Client: The target is an anti-sigma factor antagonist from Lachnospiraceae: MDACYKIVRKNLILSIGPELDHHEANKLRQISDEQLRRSRARNIILDFSVTDFMDSAGVGMIIGRYKEANLRGGRVCVVNAGRPIRKLMEISGLYKLVYEYDSLDEALDNL

The starting binder is a nanobody: QVQLQESGGGLVQAGGSLRLSCAASGRTFGINYMGWFRQAPGKEREFVAAVFWVTGLTYNADSVKGRFTISRDNAKNTVSLQMNSLKPEDTAVYYCAARGWNPETGDTEKYWGQGTQVTVSS

Here is the predicted structure of the unmutated complex.
């Protein structure tokens, strides 16, 4: 079974595939909606370790996750993003909404 | 700075199985994932499967879900790809891949193995 999420304390970690497109964004939205309802998680950590591409559907998904986490008093964080993803996040204004950490361990230590 | 060595490729009949292994050596501190890509003749290299290093979660491409299983042995910095129910369409050179943070450059770096041939006969 492909598990693309893990919960550590109050953090929902989403493991994002190689392309964050419409299909992947919809899958991650549905999973995160369900897991936020069923658990005590308030923060969402987006793990971009394998991700090489993101389109506007991915940007929209991140904005939607920010709104959902914010309603629960939590944050959205990005970890392990490569330069193309970081540049797209900068151009799209996403750093106004989300935090970035160099690694997943660092994010977990600070949330 | 990370060296990846694949093994386990070969020729197998359709419906058969193979197990690929990839060992990482050198500067392996800070690896974010290890995984597999493949490239068939005349096609672009495509993602197959990966293990997210810290969480242990796995991610498989849709085309191999239910047939391929990736696993790891942290003590040996090794990942394995168990390939079952092989089809002629799985014929490709399989490349081990890894990505990791390099504190000297302040950036992530992607590393590739040399590739191992998998041929599935009909």
């Amino acid at each position: 079974m492909d598990a693309c999420y893990k919960i550590v304390r109050k953090n929902l970690i989403l493991s994002i595939g190689p392309e964050l497109d419409h299909h992947e964004a919809n899958k991650l939205r549905q999973i995160s909606d369900e897991q936020l309802r069923r658990s005590r998680a308030r923060n969402i950590i987006l793990d971009f370790s394998v991700t090489d591409f993101m389109d506007s559907a991915g940007v929209g998904m991140i904005i939607g996750r920010y709104k959902e986490a914010n309603l629960r008093g939590g944050r959205v964080c990005v970890v392990n993003a490569g330069r193309p993803i970081r540049k797209l996040m900068e151009i799209s204004g996403l750093y106004k909404l989300v935090y970035e950490y160099d690694s997943l361990d660092e994010a977990l230590d600070n949330l | 700075q990370v060296q990846l060595q694949e093994s386990g490729g070969g020729l197998v009949q359709a419906g058969g199985s193979l197990r690929l292994s990839c060992a990482a050596s050198g500067r392996t501190f800070g690896i974010n994932y290890m995984g597999w890509f493949r490239q068939a003749p005349g096609k672009e290299r495509e993602f197959v499967a990966a293990v997210f290093w810290v969480t242990g979660l796995t991610y498989n491409a849709d085309s191999v879900k239910g047939r391929f299983t990736i696993s790891r042995d942290n003590a040996k910095n090794t990942v394995s790809l168990q390939m079952n129910s092989l089809k002629p369409e799985d014929t490709a050179v399989y490349y081990c891949a890894a990505r990791g943070w390099n504190p000297e450059t302040g950036d992530t770096e992607k590393y590739w193995g040399q590739g191992t041939q998998v041929t599935v006969s009909s």

Where do they meet?

Consultant: The site centers on the target loop carrying Ser49, Val50 and Asp52, with each chain numbered sequentially, not by an antibody scheme. The binder's Asn32 and Tyr33 in CDR1 and Phe52 in CDR2 rest against this loop, while Arg99 and Lys110 in CDR3 pair with its aspartate. In CDR2, Thr55 and Leu57 also meet the target strand around Lys6, and Tyr59 reaches the target's helical Glu24. All structures and binding effects here are computed, and none has been checked by experiment.

Client: What does Y33M do?

Consultant: Predicted binding is essentially unchanged. Methionine covers the target's Ser49 and Val50 as tyrosine does, suggesting that the ring is dispensable. The starting design remains the running best.

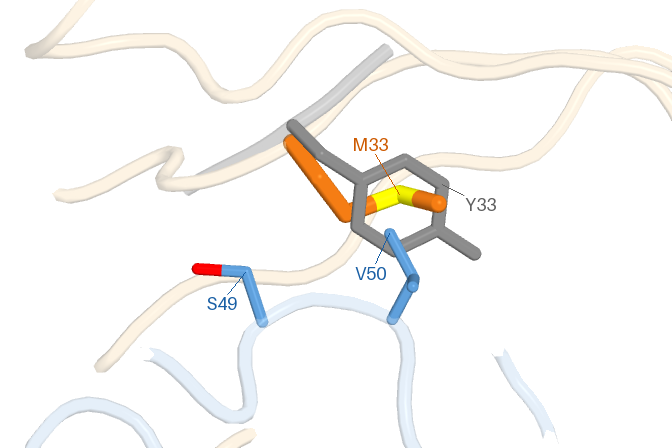
Y33M beside target Ser49 and Val50, with the old side chain gray, the new one orange and target residues blue. Dashes in these pictures mark polar contacts in a single prediction; the description keeps to bonds found in a majority of the models.

Client: And N32V, next door?

Consultant: Predicted binding is improved, and this mutant becomes the running best. Valine keeps the contacts with target Ser49 and Asn80, and may be easier to bury than a polar amide. Elsewhere, binder Arg99 trades its salt bridge to target Asp52 for a hydrogen bond to the target's Asn80 backbone, and binder Glu109 pairs with target Arg83, so the benefit may be partly indirect.

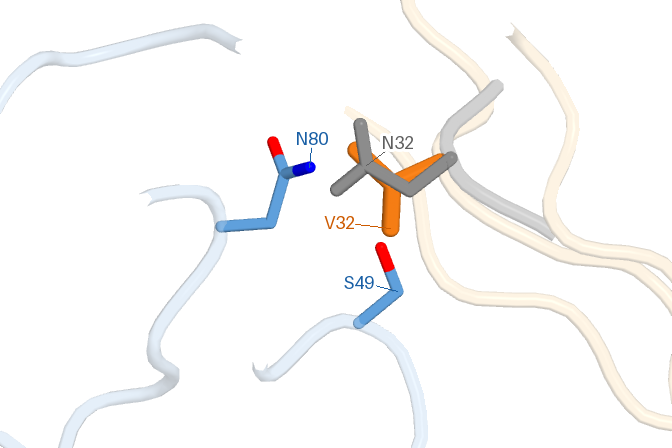
N32V with target Ser49 and Asn80.

Client: What about A50G, L57S and Y59N together in CDR2?

Consultant: Predicted binding is greatly reduced, and the binder cannot be placed reliably. Leu57 normally lies against target Tyr5, and Tyr59 against target Gly17, Pro18 and Glu24, while Ala50 only grazes the target. Shrinking all three probably removes too much contact surface.

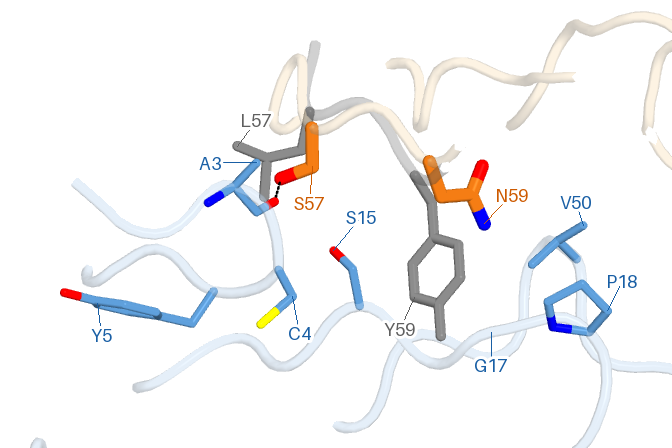
Y59N and L57S near target Tyr5, Gly17 and Pro18.

Client: How does Y33K fare?

Consultant: It is predicted to be strongly deleterious, with no dependable binding arrangement. Since methionine is tolerated here, the likely problem is burying a charge where tyrosine meets target Ser49 and Val50.

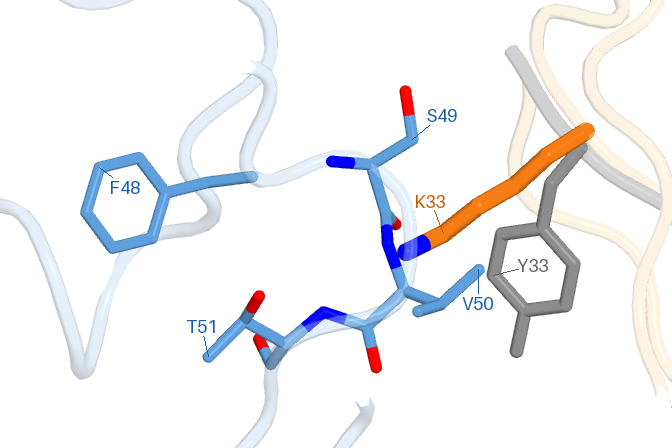
Y33K overlaid on the earlier pose, beside target Ser49 and Val50.

Client: What happens with Y33A, G106R and T108L?

Consultant: The combination is predicted to be beneficial and joins Val32 in the running best. In CDR3, Gly106 has no stable contact, whereas Arg106 forms salt bridges with target Glu100 and Asp102 and leans on target Arg86 despite their like charges. Thr108 only brushes target Gly82, but the larger, nonpolar Leu108 settles against target Ser49, Asn80 and Gly82. Ala33 gives up most of tyrosine's contact, and binder Arg99 regains its bridge to target Asp52. The CDR3 gains plausibly outweigh the losses, though no substitution can take sole credit.

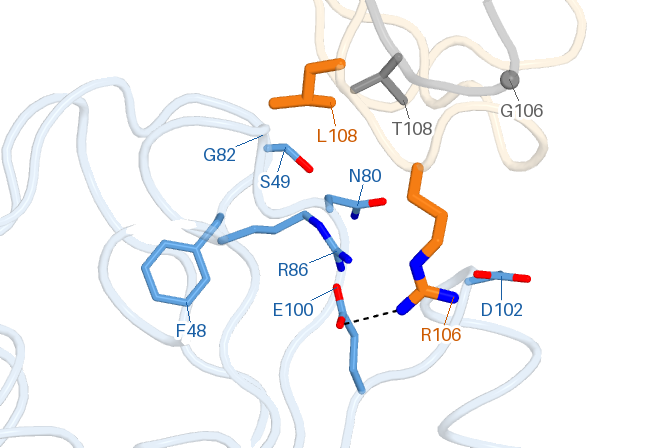
T108L and G106R with target Ser49, Asn80, Gly82, Arg86, Glu100 and Asp102.

Client: From there, what about F52P, T58E and W101Y?

Consultant: Predicted binding is sharply reduced. Phe52 spans target Ser15, Asp47, Ser49 and Val50, of which proline retains only Val50. In CDR3, Trp101 touches target Asn80 and hydrogen-bonds to the target's Asp102 backbone, and tyrosine loses both interactions. Position 58 makes little contact either way. The lost aromatic contacts are a plausible cause.

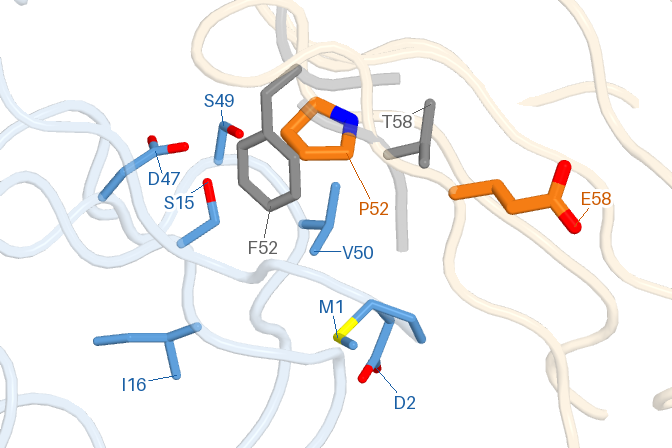
F52P and T58E with target Met1, Ser15, Asp47, Ser49 and Val50.

Client: And L57F alone?

Consultant: This substitution is predicted to be highly deleterious. Phenylalanine still meets target Tyr5 and Lys6, exchanging Ala3 for Cys4, but binder Thr55 loses its backbone hydrogen bond to target Lys6 and its contact with target Ile13. The bulkier ring may nudge CDR2 out of position.

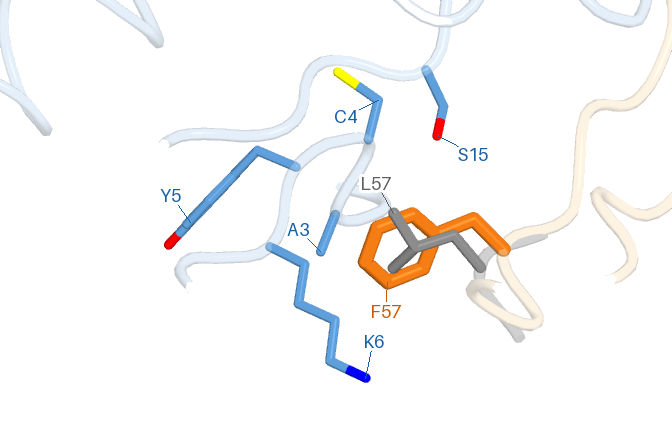
L57F beside target Ala3, Cys4, Tyr5 and Lys6.

Client: What do Y59W, D107N and L108R give?

Consultant: Predicted binding is reduced. Trp59 keeps the hydrogen bond to target Glu24 but lacks tyrosine's bond to target Lys27. Asn107 still touches target Arg83, without aspartate's salt bridge or backbone hydrogen bond, and Arg108 holds only target Asn80 among leucine's partners. Any of these losses could contribute.

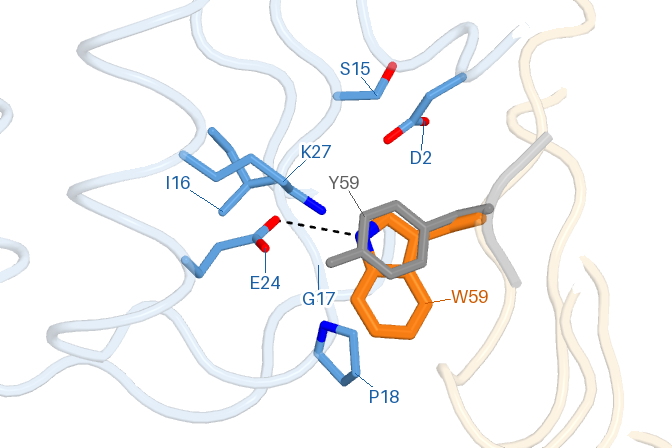
Y59W with target Gly17, Pro18, Glu24 and Lys27.

Client: And Y59D, D107N and L108V?

Consultant: Here predicted binding is greatly reduced. Asp59 gives up the ring's contacts and puts a negative charge near target Glu24, which probably repels it. Asn107 hardly reaches target Arg83, and the shorter Val108 loses target Ser49.

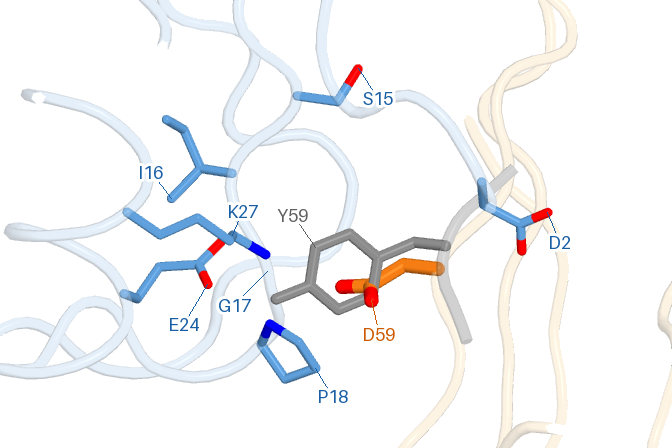
Y59D with target Gly17, Pro18, Glu24 and Lys27.

Client: How about T55N, Y59E and D107N?

Consultant: This mutant is predicted to be strongly deleterious and yields no trustworthy complex. Glu59 could also be repelled by target Glu24, and Asn55 may fit poorly where threonine meets target Lys6 and Ile13, but there are no new contacts to confirm either idea.

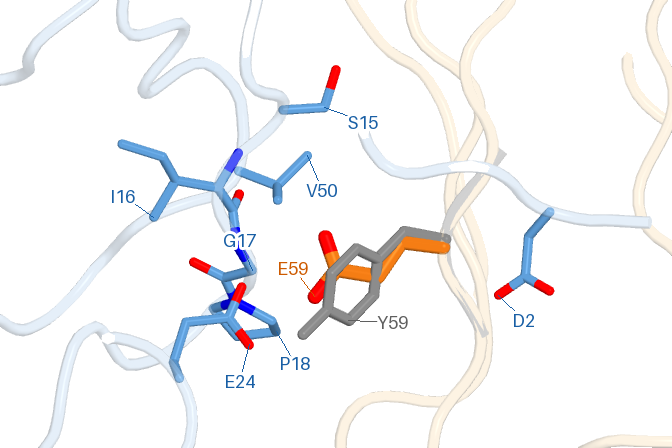
Y59E overlaid on the earlier pose, near target Gly17, Pro18 and Glu24.

Client: What does F52G do by itself?

Consultant: Predicted binding is severely reduced. Glycine leaves only a faint contact with target Ser49, where the ring also covers target Ser15, Asp47 and Val50. Binder Trp101 loses its contacts too. This single substitution points to Phe52 as a central anchor.

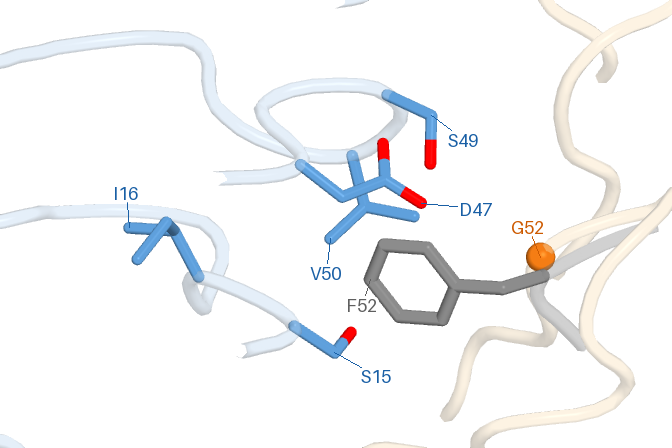
F52G with target Ser15, Asp47, Ser49 and Val50.

Client: And R99E?

Consultant: The charge reversal is predicted to be very deleterious. Arginine hydrogen-bonds to the target's Ser49 backbone, lies against its Val50 and pairs with its Asp52. Glutamate does none of this and sits near that aspartate, probably turning attraction into repulsion.

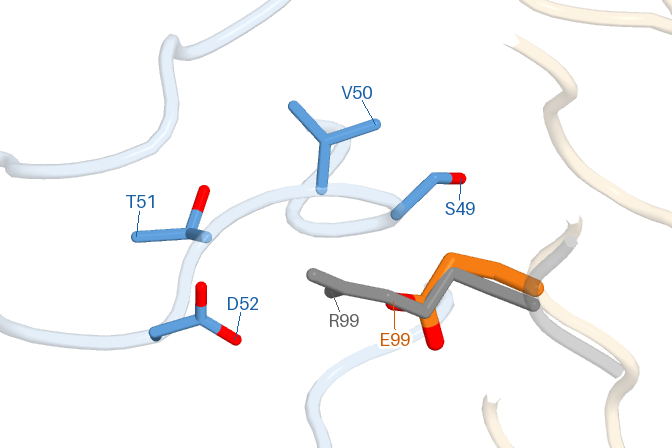
R99E beside target Ser49, Val50 and Asp52.

Client: What about Y59T?

Consultant: Predicted binding is reduced. Threonine merely skims target Val50, abandoning the target's Gly17, Pro18, Glu24 and Lys27. It has a hydroxyl, but apparently lacks the reach and broad face of tyrosine.

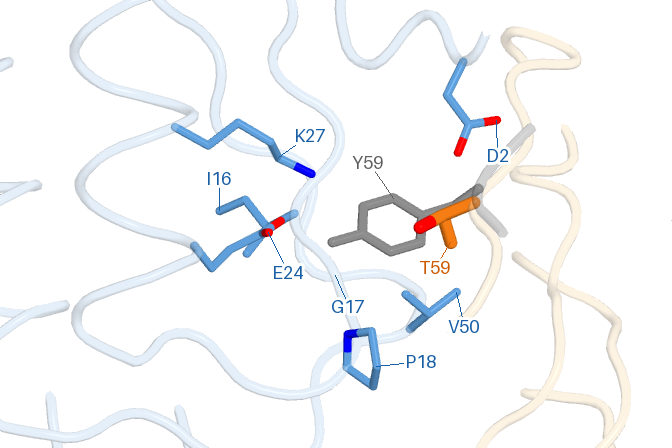
Y59T with target Pro18, Glu24, Lys27 and Val50.

Client: How do V32I, F52H and D107Y fare together?

Consultant: Predicted binding is greatly reduced, with no reliable placement on the target. Histidine makes the central anchor more polar, isoleucine adds bulk by target Ser49 and Asn80, and tyrosine removes the charge facing target Arg83. Their effects cannot be separated.

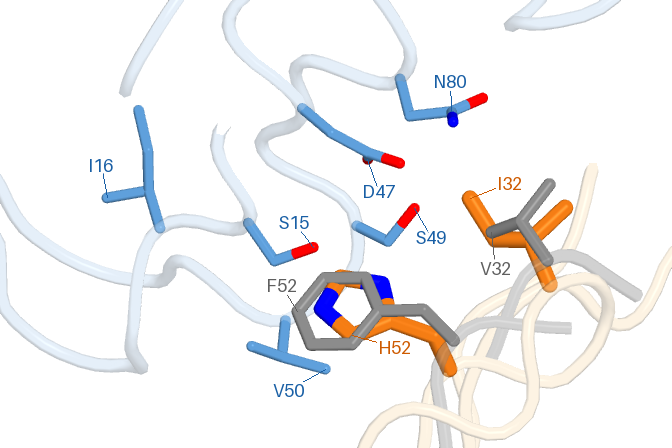
F52H and V32I with target Ser15, Asp47, Ser49, Val50 and Asn80.

Client: And D107E?

Consultant: It is predicted to be neutral, so Asp107 stays. The longer glutamate scarcely contacts target Arg83, losing the salt bridge and backbone hydrogen bond. Those interactions seem to matter little, at least while the negative charge remains.

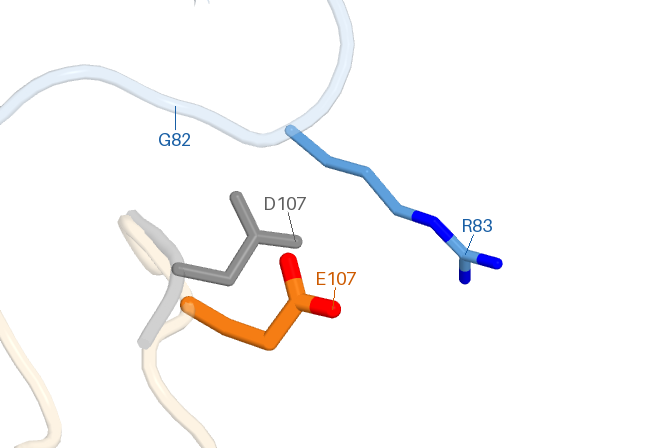
D107E beside target Gly82 and Arg83.

Client: What does R106I do?

Consultant: This one is predicted to be deleterious. Isoleucine removes the like charge near target Arg86, but also the salt bridges to target Glu100 and Asp102. Pairing with those acids appears to be worth more than the nearby repulsion costs.

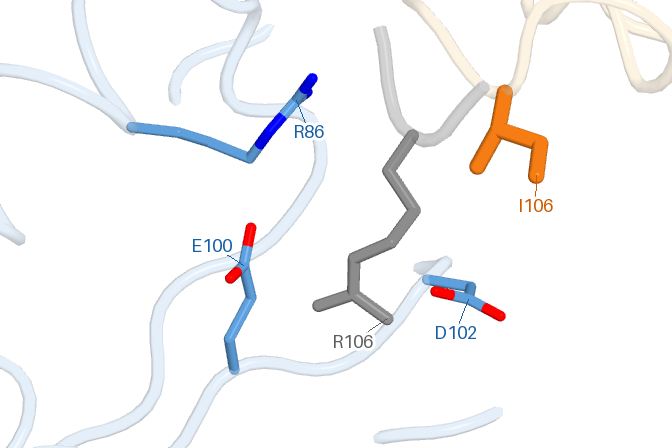
R106I with target Arg86, Glu100 and Asp102.

Client: And F52Y?

Consultant: Predicted binding is about unchanged, and Phe52 is retained. Tyrosine preserves the ring's contacts and adds a hydrogen bond to the target's Ile16 backbone, while binder Leu108 loses target Ser49. The new bond may only repay the cost of taking a hydroxyl out of water.

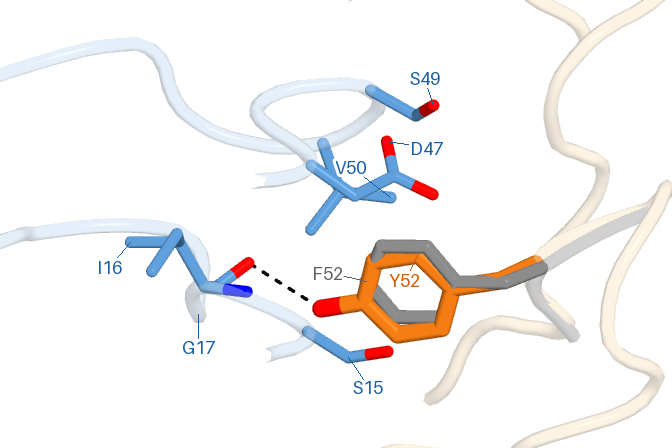
F52Y with target Ser15, Ile16, Asp47, Ser49 and Val50.

Client: Which design is best overall?

Consultant: The one carrying N32V, Y33A, G106R and T108L. Its predicted binding is greatly improved over the start, and its interface is modeled with confidence. Its sequence is: QVQLQESGGGLVQAGGSLRLSCAASGRTFGIVAMGWFRQAPGKEREFVAAVFWVTGLTYNADSVKGRFTISRDNAKNTVSLQMNSLKPEDTAVYYCAARGWNPETRDLEKYWGQGTQVTVSS

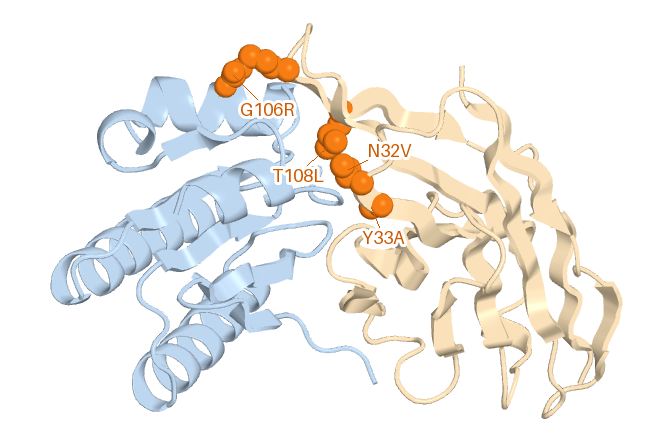
The final complex, with the target pale blue, the binder pale orange and side chains that differ from the start as orange spheres.

Client: So what does this target want from a binder?

Consultant: In CDR2, the predictions favor phenylalanine or tyrosine at 52 to cover target Ser49 and Val50, leucine at 57 along the target strand, and tyrosine at 59 to reach target Glu24 and Lys27. In CDR3, they favor arginine at 99 facing target Asp52, and at 106 facing target Glu100 and Asp102. Valine is preferred to asparagine at 32. Trp101 and Leu108 also seem suitable, though that evidence comes from combined substitutions.

There is latitude at binder position 33, which accepts methionine or, in combination, alanine, and at 107, which accepts either acid. The predictions argue against lysine at 33, acids at 59 or 99, phenylalanine at 57, isoleucine at 106, and removing the ring at 52 or 59.